# An antibody Fv against a Paenibacillus DNA-binding protein

The starting design is an antibody Fv that sits mainly on the last helix and tail of its target, a DNA-binding protein from Paenibacillus. All structures and binding effects described here are computed, not measured.

Target sequence: MLSRNELPNNLTAKNIHDFTNIKLRTVYDLMNKSPERGGIPDVFKIGKPLYAPRESFLRWWDEQQEVGRLHKTS

Starting design: VH: QVQLQQSGPELVRPGASVKISCKASGYTFTDHIMNWVKQRPGQGLEWIGWIMPRYGVAKYNEKFKGKATLTVDKSSSTAFMQLSSLTSEDSAVYFCATRLGADKEYWGQGTTVTVSS VL: DIVMTQAAFSNPVTLGTSASISCRSSKSLESLLFGDLLYWYLQRPGQSPQLLIYRGSNRFSGVPDRFSGSGSGTDFALRISRVEAEDVGVYYCGQSVELPLTFGTGTKLELK

Structure prediction before any mutation:
């Protein structure tokens, strides 16, 4: 698992997978989910890949360690 | 090695304010959310809120909005909780607590606040 | 708010026998990322709570294997085999599936 300092300034789904061990398909789903529904915030697209800014992702990730806002059945 | 050291007991009067500290050591303070929990004598645990030390951003249980204010000092790795307009209902033991990933959780020793006239 | 329900007292137990403590939540604690976000704590007299079980059934580091967590969704239990005198205290369940984080009212383990 990468340290916070090893993350690029803008993270691809693979970067997030490698950092969190969340399955890649779930990472894509989280990147496409609105922040209001618990998705990763500030996701943007340049060309084909999706990116999340490092600080937006880390803030979201820290919250997930304390509360799992995403319900499996919703 | 991980330790959360809280400030000592407080005896205060109704209507006053008090500020409780929680000094963290043994881990990277800015990487982990700090929680605050209230326990009244003979009663259960109530989550007050948390603060993200890196950003200074807090979230509160609605019951404690206007009562509690959470802050941090990153240079001293210390979290603070201020309780305002104290009443007898605020007499309790207050804990800070943090999770270090999925499988580690640490609690401070507690700070007793006693509100009496 | 998710209500966490526990009985105030366990059935009294004899040292060396087993005890079981139940916890029920008003809403499913199953999360997308981390399974059931249910935690068990022991608070001994005069001490802060200490984590025993995280995410339903996982023992925290240093917790003896005589402690085990079970259940899912809304119904959970903590089992203590071979109860020792040091196990006396109040056991809390807590949830972290949504804010505000909430705890059960606690179950006091009693010895005969």
């Amino acid at each position: 698992m990468l340290s916070r300092n090893e993350l690029p300034n803008n993270l691809t789904a693979k970067n997030i997978h490698d950092f969190t061990n969340i399955k890649l398909r779930t990472v894509y789903d989280l990147m496409n989910k609105s922040p209001e529904r618990g998705g990763i915030p500030d996701v943007f697209k340049i060309g084909k890949p999706l990116y999340a800014p490092r600080e937006s992702f880390l803030r979201w990730w820290d919250e997930q360690q304390e509360v799992g806002r995403l319900h499996k059945t919703s | 090695q991980v330790q959360l050291q809280q400030s000592g007991p407080e005896l205060v009067r109704p209507g006053a304010s008090v500020k409780i500290s929680c000094k963290a050591s043994g881990y990277t303070f800015t990487d982990h959310i700090m929680n605050w929990v209230k326990q009244r004598p003979g009663q259960g645990l109530e989550w007050i809120g948390w603060i993200m030390p890196r950003y200074g951003v807090a979230k509160y249980n609605e019951k404690f909005k206007g009562k509690a204010t959470l802050t941090v000092d990153k240079s001293s790795s210390t979290a603070f909780m201020q309780l305002s307009s104290l009443t007898s209902e605020d007499s309790a033991v207050y804990f800070c607590a943090t999770r270090l990933g999925a499988d580690k959780e640490y609690w401070g020793q507690g700070t007793t606040v006693t509100v009496s006239s | 708010d998710i209500v966490m329900t526990q009985a105030a007292f366990s059935n009294p137990v004899t040292l060396g026998t087993s005890a079981s403590i139940s916890c029920r939540s008003s809403k499913s604690l199953e999360s997308l990322l981390f399974g059931d976000l249910l935690y068990w704590y022991l608070q001994r007299p005069g001490q802060s709570p200490q984590l025993l079980i995280y995410r339903g059934s996982n023992r925290f580091s240093g917790v003896p294997d005589r402690f085990s967590g079970s259940g899912s969704g809304t119904d959970f239990a903590l089992r203590i085999s071979r109860v020792e005198a040091e196990d006396v205290g109040v056991y809390y369940c807590g949830q972290s599936v949504e804010l505000p984080l909430t705890f059960g009212t606690g179950t006091k383990l009693e010895l005969k």

Residues are numbered sequentially along each chain. The heavy chain meets target Arg4 and the helical face from Glu55 to Glu66. The light chain covers target Ile22, Trp61, Gln64 and the tail from Val67 to Lys72. Each variant is built on, and compared with, the best design so far, called the incumbent.

## The heavy chain and the helical face

Heavy-chain Y55W replaces a tyrosine that hydrogen-bonds to target Glu55 and rests against Arg59. The mutation is predicted to make the Fv bind better and is carried forward. Tryptophan keeps both contacts and also reaches target Leu58, so its larger ring probably covers more of the helix without sacrificing a hydrogen-bond donor.

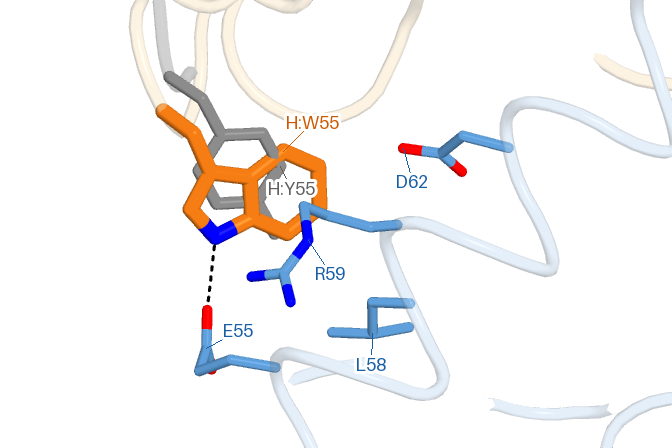
Heavy-chain Y55W beside target Glu55, Leu58, Arg59 and Asp62, with the old side chain gray, the new one orange and target residues blue. Dashes in these pictures mark polar contacts in a single prediction; the text goes by what most predictions agree on, which may be fewer bonds.

Next comes heavy-chain D31N+N35R+G101T with light-chain S96H. Asp31 forms a salt bridge with target Arg4, Asn35 hydrogen-bonds to Glu66, Gly101 grazes Gln65, and Ser96 pairs backbones with Gly68. Predicted binding improves, and all four stay. Asn31 loses the salt bridge and Thr101 makes no lasting contact, but Arg35 now pairs with target Glu66, while His96 adds a hydrogen bond to that residue's backbone. A firmer hold on Glu66 is a plausible cause, though no mutation is isolated.

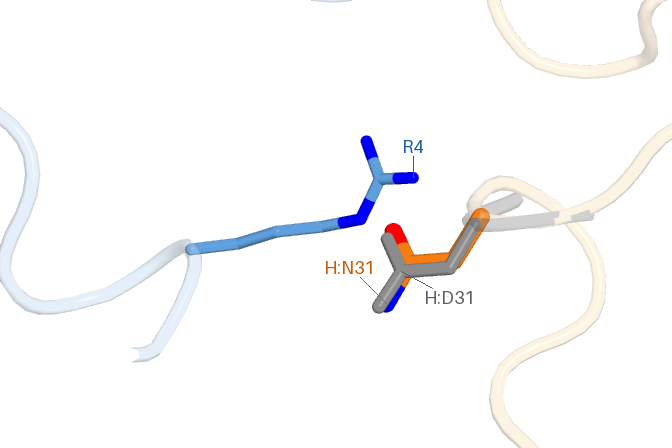
Heavy-chain D31N beside target Arg4.

Consider heavy-chain R54K with light-chain F34L+R55K. Heavy-chain Arg54 bridges to target Glu55, Phe34 lies against Trp61 and Gln64, and Arg55 makes no regular contact. Relative to the incumbent, predicted affinity is sharply lowered. Lys54 keeps the salt bridge, whereas Leu34 only brushes target Gln64, making the lost aromatic ring the likeliest cause.

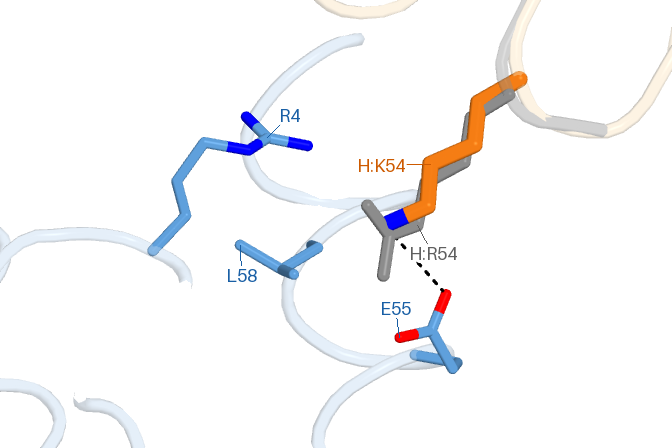
Heavy-chain R54K with target Arg4, Glu55 and Leu58.

Heavy-chain R99E reverses the charge of a residue that hydrogen-bonds to the backbone of target Gln65. This makes the Fv bind far worse in the model, which finds no reliable placement for it. Glutamate cannot donate that bond and would probably repel nearby target Glu66.

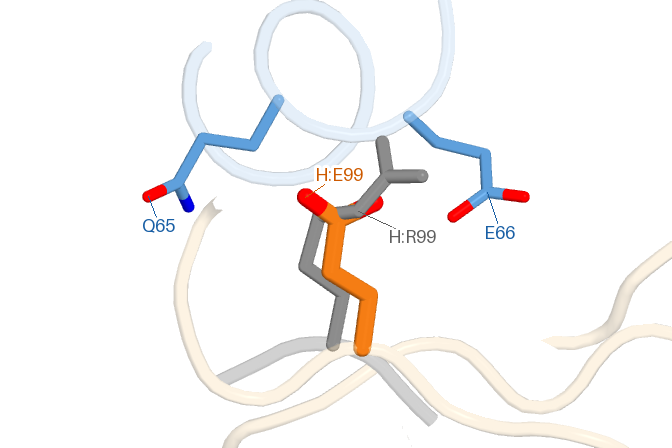
Heavy-chain R99E near target Gln65 and Glu66.

The next variant combines heavy-chain N31Q+I33V+R35W with light-chain S28N. Asn31 touches target Arg4, Ile33 and Arg35 both engage Glu66, and Ser28 skims His71. Computed binding worsens greatly, and the docking becomes uncertain. Shortening one partner of target Glu66 while swapping the other's charge for bulk may be responsible.

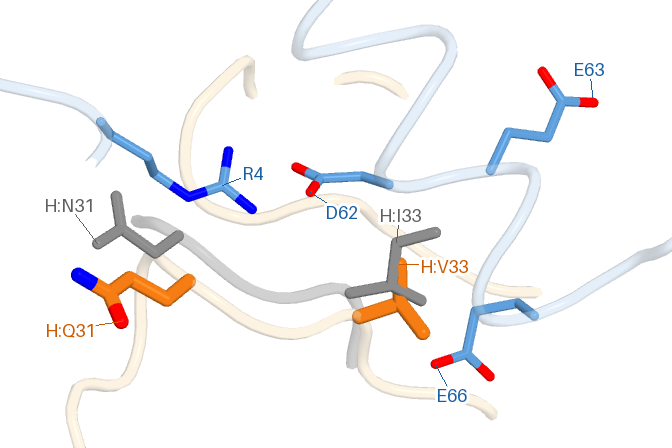
Heavy-chain I33V+N31Q with target Arg4, Asp62, Glu63 and Glu66.

## The light-chain loops and their surroundings

Take light-chain F60A, which removes a CDR-L2 ring that has no persistent contact with the target. Predicted affinity rises, and this variant becomes the incumbent. Alanine makes no such contact either, so the interface does not explain the gain.

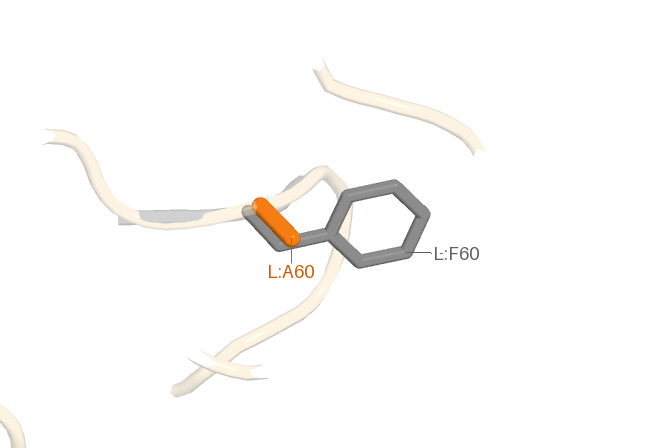
Light-chain F60A, with no target residue close enough to draw.

In heavy-chain V57L+L100I with light-chain L32R, only Leu32 starts out engaged, touching target Leu70 and Lys72 and pairing backbones with Leu70. The mutations are predicted to make the Fv bind better, and all are kept. Arg32 forms a salt bridge with target Asp29, despite nearby Lys33. Leu57 just reaches target Arg59, and Ile100 stays clear.

Other contacts rearrange too. Heavy-chain Trp50 and Lys59 leave target Glu63 for Leu70, and light-chain Asp1 pairs with target Lys72. The new salt bridges and fresh cover for Leu70 may together account for the gain.

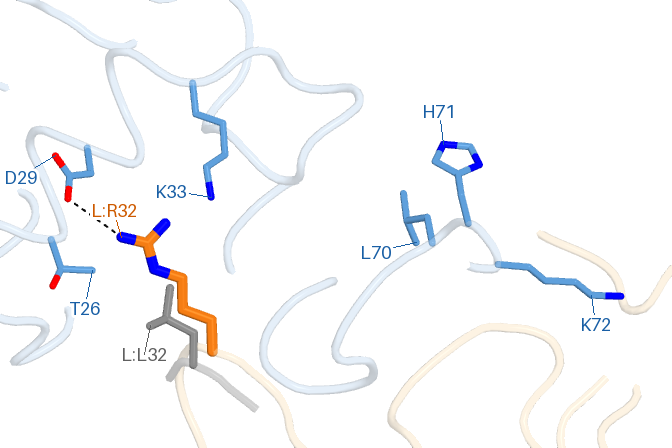
Light-chain L32R with target Thr26, Asp29, Lys33, Leu70, His71 and Lys72.

Light-chain S28H+L33Y+H96Y+L99N alters both CDR-L1 and CDR-L3. Ser28 grazes target Arg69, and Leu33 nestles against Ile22, Trp60 and Gln64. His96 bonds to the backbone of target Glu66 and Gly68, while Leu99 contacts Val67, Leu70 and the Arg69 backbone. Modelled binding worsens steeply, with no dependable complex. Crowding at positions 33 and 96, or placing polar asparagine against hydrophobic residues, could each contribute.

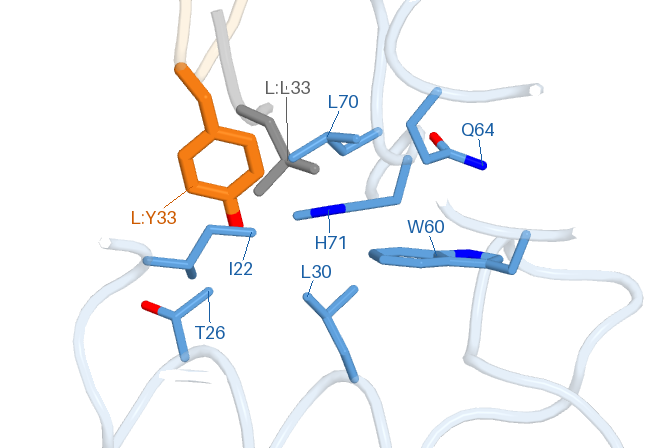
Light-chain L33Y with target Ile22, Thr26, Leu30, Trp60, Gln64, Leu70 and His71.

Now consider light-chain F34T alone, which removes the ring lying on target Trp61 and Gln64. Predicted affinity falls far below the incumbent's. Threonine makes no lasting contact, the Fv shifts, and the heavy chain lets go of target Leu70. Together with the earlier leucine, this suggests that smaller side chains cannot replace the ring's broad surface.

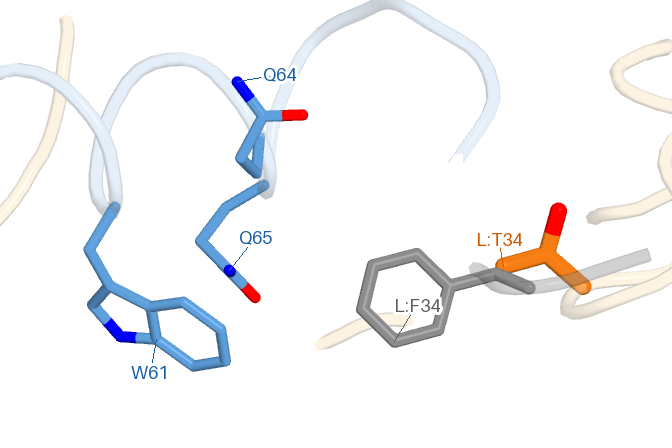
Light-chain F34T beside target Trp61, Gln64 and Gln65.

## Charged and hydrophobic contacts across both chains

Heavy-chain N31D+W55Y+R99N with light-chain R32L restores three starting residues and changes Arg99. In the incumbent, Asn31 touches target Arg4, Trp55 spans Glu55, Leu58 and Arg59, Arg99 holds Gln65 and Glu66, and Arg32 pairs with Asp29. The set is expected to make the Fv bind much worse. Asp31 regains its salt bridge and Leu32 returns to target Leu70, but Tyr55 misses Leu58 and Asn99 disengages. Losing salt bridges to target Asp29, Glu55 and Glu66 probably outweighs the one recovered.

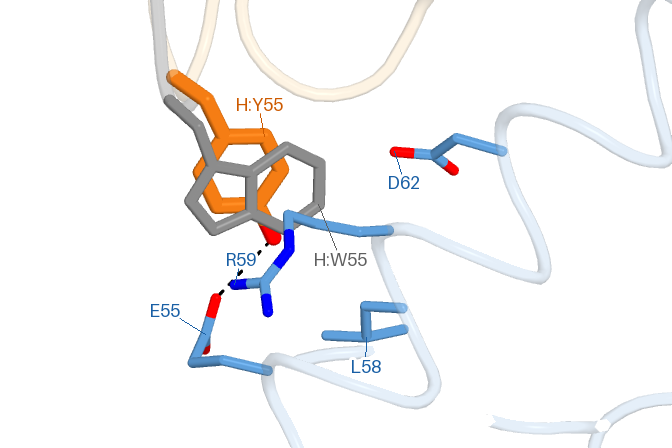
Heavy-chain W55Y with target Glu55, Leu58, Arg59 and Asp62.

Heavy-chain I33K is then combined with light-chain R32A+V97S+E98D. Ile33 leans on target Glu66, Arg32 bridges to Asp29, and Val97 bonds backbone to backbone with Gly68 and Arg69. Glu98 forms a salt bridge with target Arg69 and contacts Lys72 and Thr73. Predicted binding worsens severely, and no placement is trustworthy. Alanine cannot keep its predecessor's salt bridge, aspartate may be too short for its own, and lysine may crowd the arginines already around target Glu66.

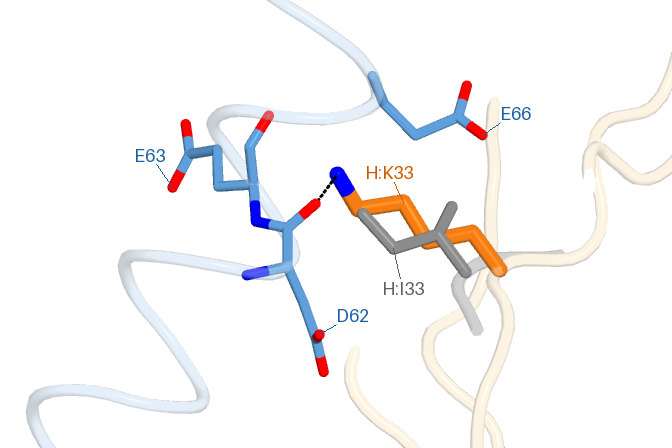
Heavy-chain I33K near target Asp62, Glu63 and Glu66.

Consider light-chain L33Y by itself, replacing the leucine set against target Ile22, Trp60 and Gln64. Computed affinity is greatly lowered. Tyrosine lies against target Thr26 and Leu30 instead, and neighboring light-chain Phe34 loses both Trp61 and Gln64. The ring seems too large for leucine's niche, which may also help explain the earlier variant containing it.

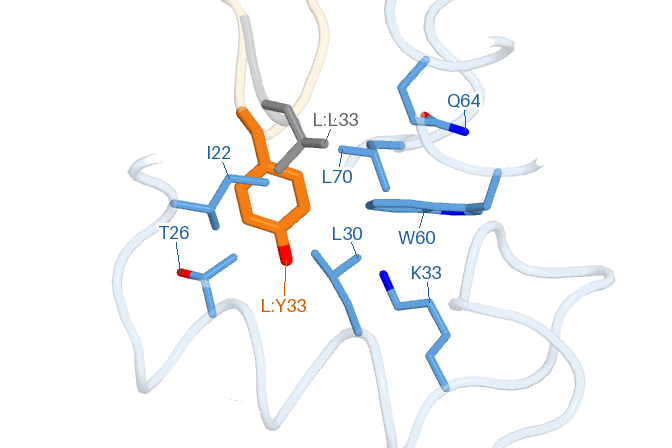
Light-chain L33Y with target Ile22, Thr26, Leu30, Lys33, Trp60, Gln64 and Leu70.

## Around target residues Gln64 to Gly68

Light-chain L101F enlarges a residue that touches target Val67. The model has it making the Fv bind worse. Phenylalanine adds contact with target Glu66, but the salt bridges from heavy-chain Arg99 and light-chain Arg32 disappear. The extra bulk probably disturbs more than it adds.

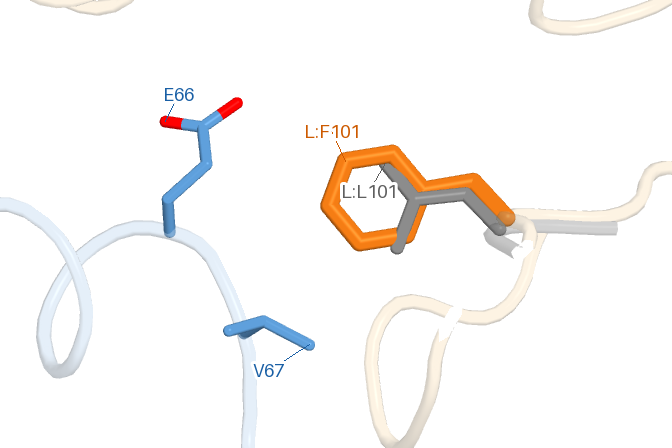
Light-chain L101F beside target Glu66 and Val67.

Another variant joins heavy-chain N31F with light-chain L33I+F34Y+L37R. Asn31 contacts target Arg4, Leu33 and Phe34 cover Ile22, Trp60, Trp61 and Gln64, and Leu37 skims Val67 and Gly68. Predicted binding worsens. Phe31 still touches target Arg4, Tyr34 hydrogen-bonds to Gln65, and Arg37 bonds to the backbone of Gln64, Gln65 and Gly68. However, Ile33 and Tyr34 abandon the target's tryptophans for Leu70, a loss the new hydrogen bonds apparently cannot repay.

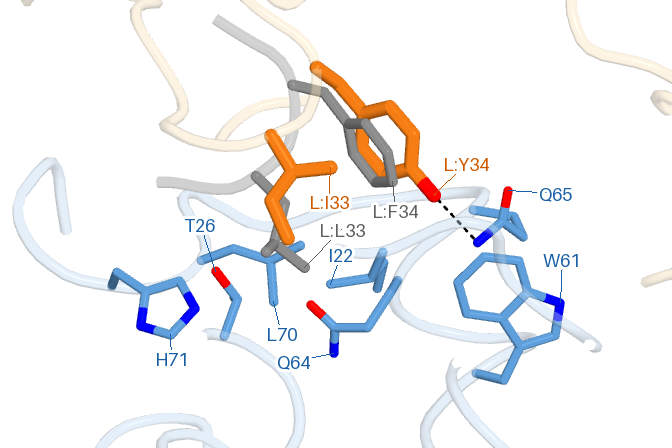
Light-chain L33I+F34Y with target Ile22, Thr26, Trp61, Gln64, Gln65, Leu70 and His71.

Take heavy-chain I33Y+R35F+K59D with light-chain E98Q. Ile33 and Arg35 engage target Glu66, Lys59 lies against Leu70, and Glu98 pairs with Arg69. Predicted affinity drops far below the incumbent's, and the model cannot settle on a complex. Removing two salt bridges while crowding aromatic rings around target Glu66 is a likely explanation, though the individual effects are unknown.

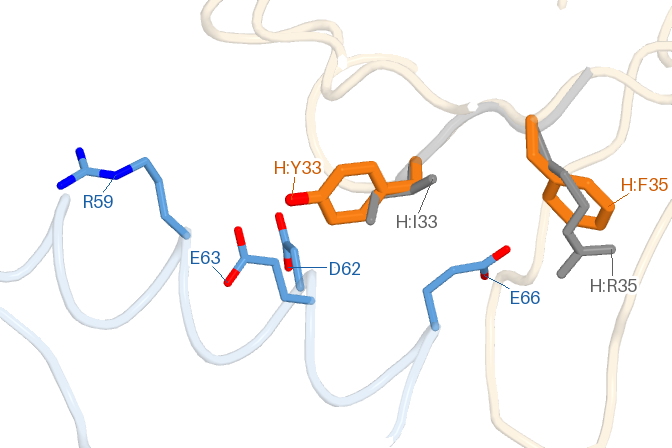
Heavy-chain I33Y+R35F laid onto the incumbent's pose, with target Arg59, Asp62, Glu63 and Glu66.

## What the target wants from a binder

The best design carries heavy-chain D31N+N35R+Y55W+V57L+L100I+G101T and light-chain L32R+F60A+S96H. It is predicted to bind far better than the starting design, with a confidently modelled interface.

Final design: VH: QVQLQQSGPELVRPGASVKISCKASGYTFTNHIMRWVKQRPGQGLEWIGWIMPRWGLAKYNEKFKGKATLTVDKSSSTAFMQLSSLTSEDSAVYFCATRITADKEYWGQGTTVTVSS VL: DIVMTQAAFSNPVTLGTSASISCRSSKSLESRLFGDLLYWYLQRPGQSPQLLIYRGSNRASGVPDRFSGSGSGTDFALRISRVEAEDVGVYYCGQHVELPLTFGTGTKLELK

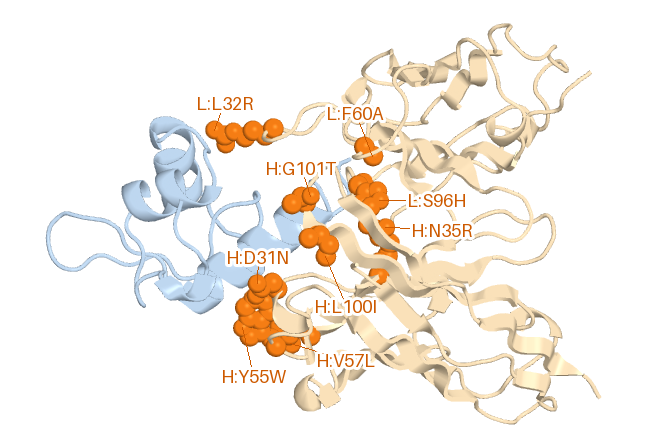
The whole final complex, with the target pale blue, the binder pale orange and side chains that differ from the start as orange spheres.

The predictions favor surrounding target Glu66 with heavy-chain Arg35, Arg99 and Ile33, and with light-chain His96 at its backbone. They also favor leucine at light-chain 33 and phenylalanine at 34 against the target's tryptophans, and tryptophan at heavy-chain 55 across target Glu55, Leu58 and Arg59.

Along the tail, the best model uses backbone hydrogen bonds from CDR-L3, light-chain Glu98 opposite target Arg69, and light-chain Leu99 and Leu101 against Val67. Light-chain Arg32 adds a salt bridge to target Asp29. The support for residues changed only in groups is less certain.

The predictions disfavor an acid at heavy-chain 99, a smaller side chain at light-chain 34, and aromatic bulk at light-chain 33 or 101. New contacts appear to be a poor trade when they displace the salt bridges to target Glu66 or the cover over its tryptophans.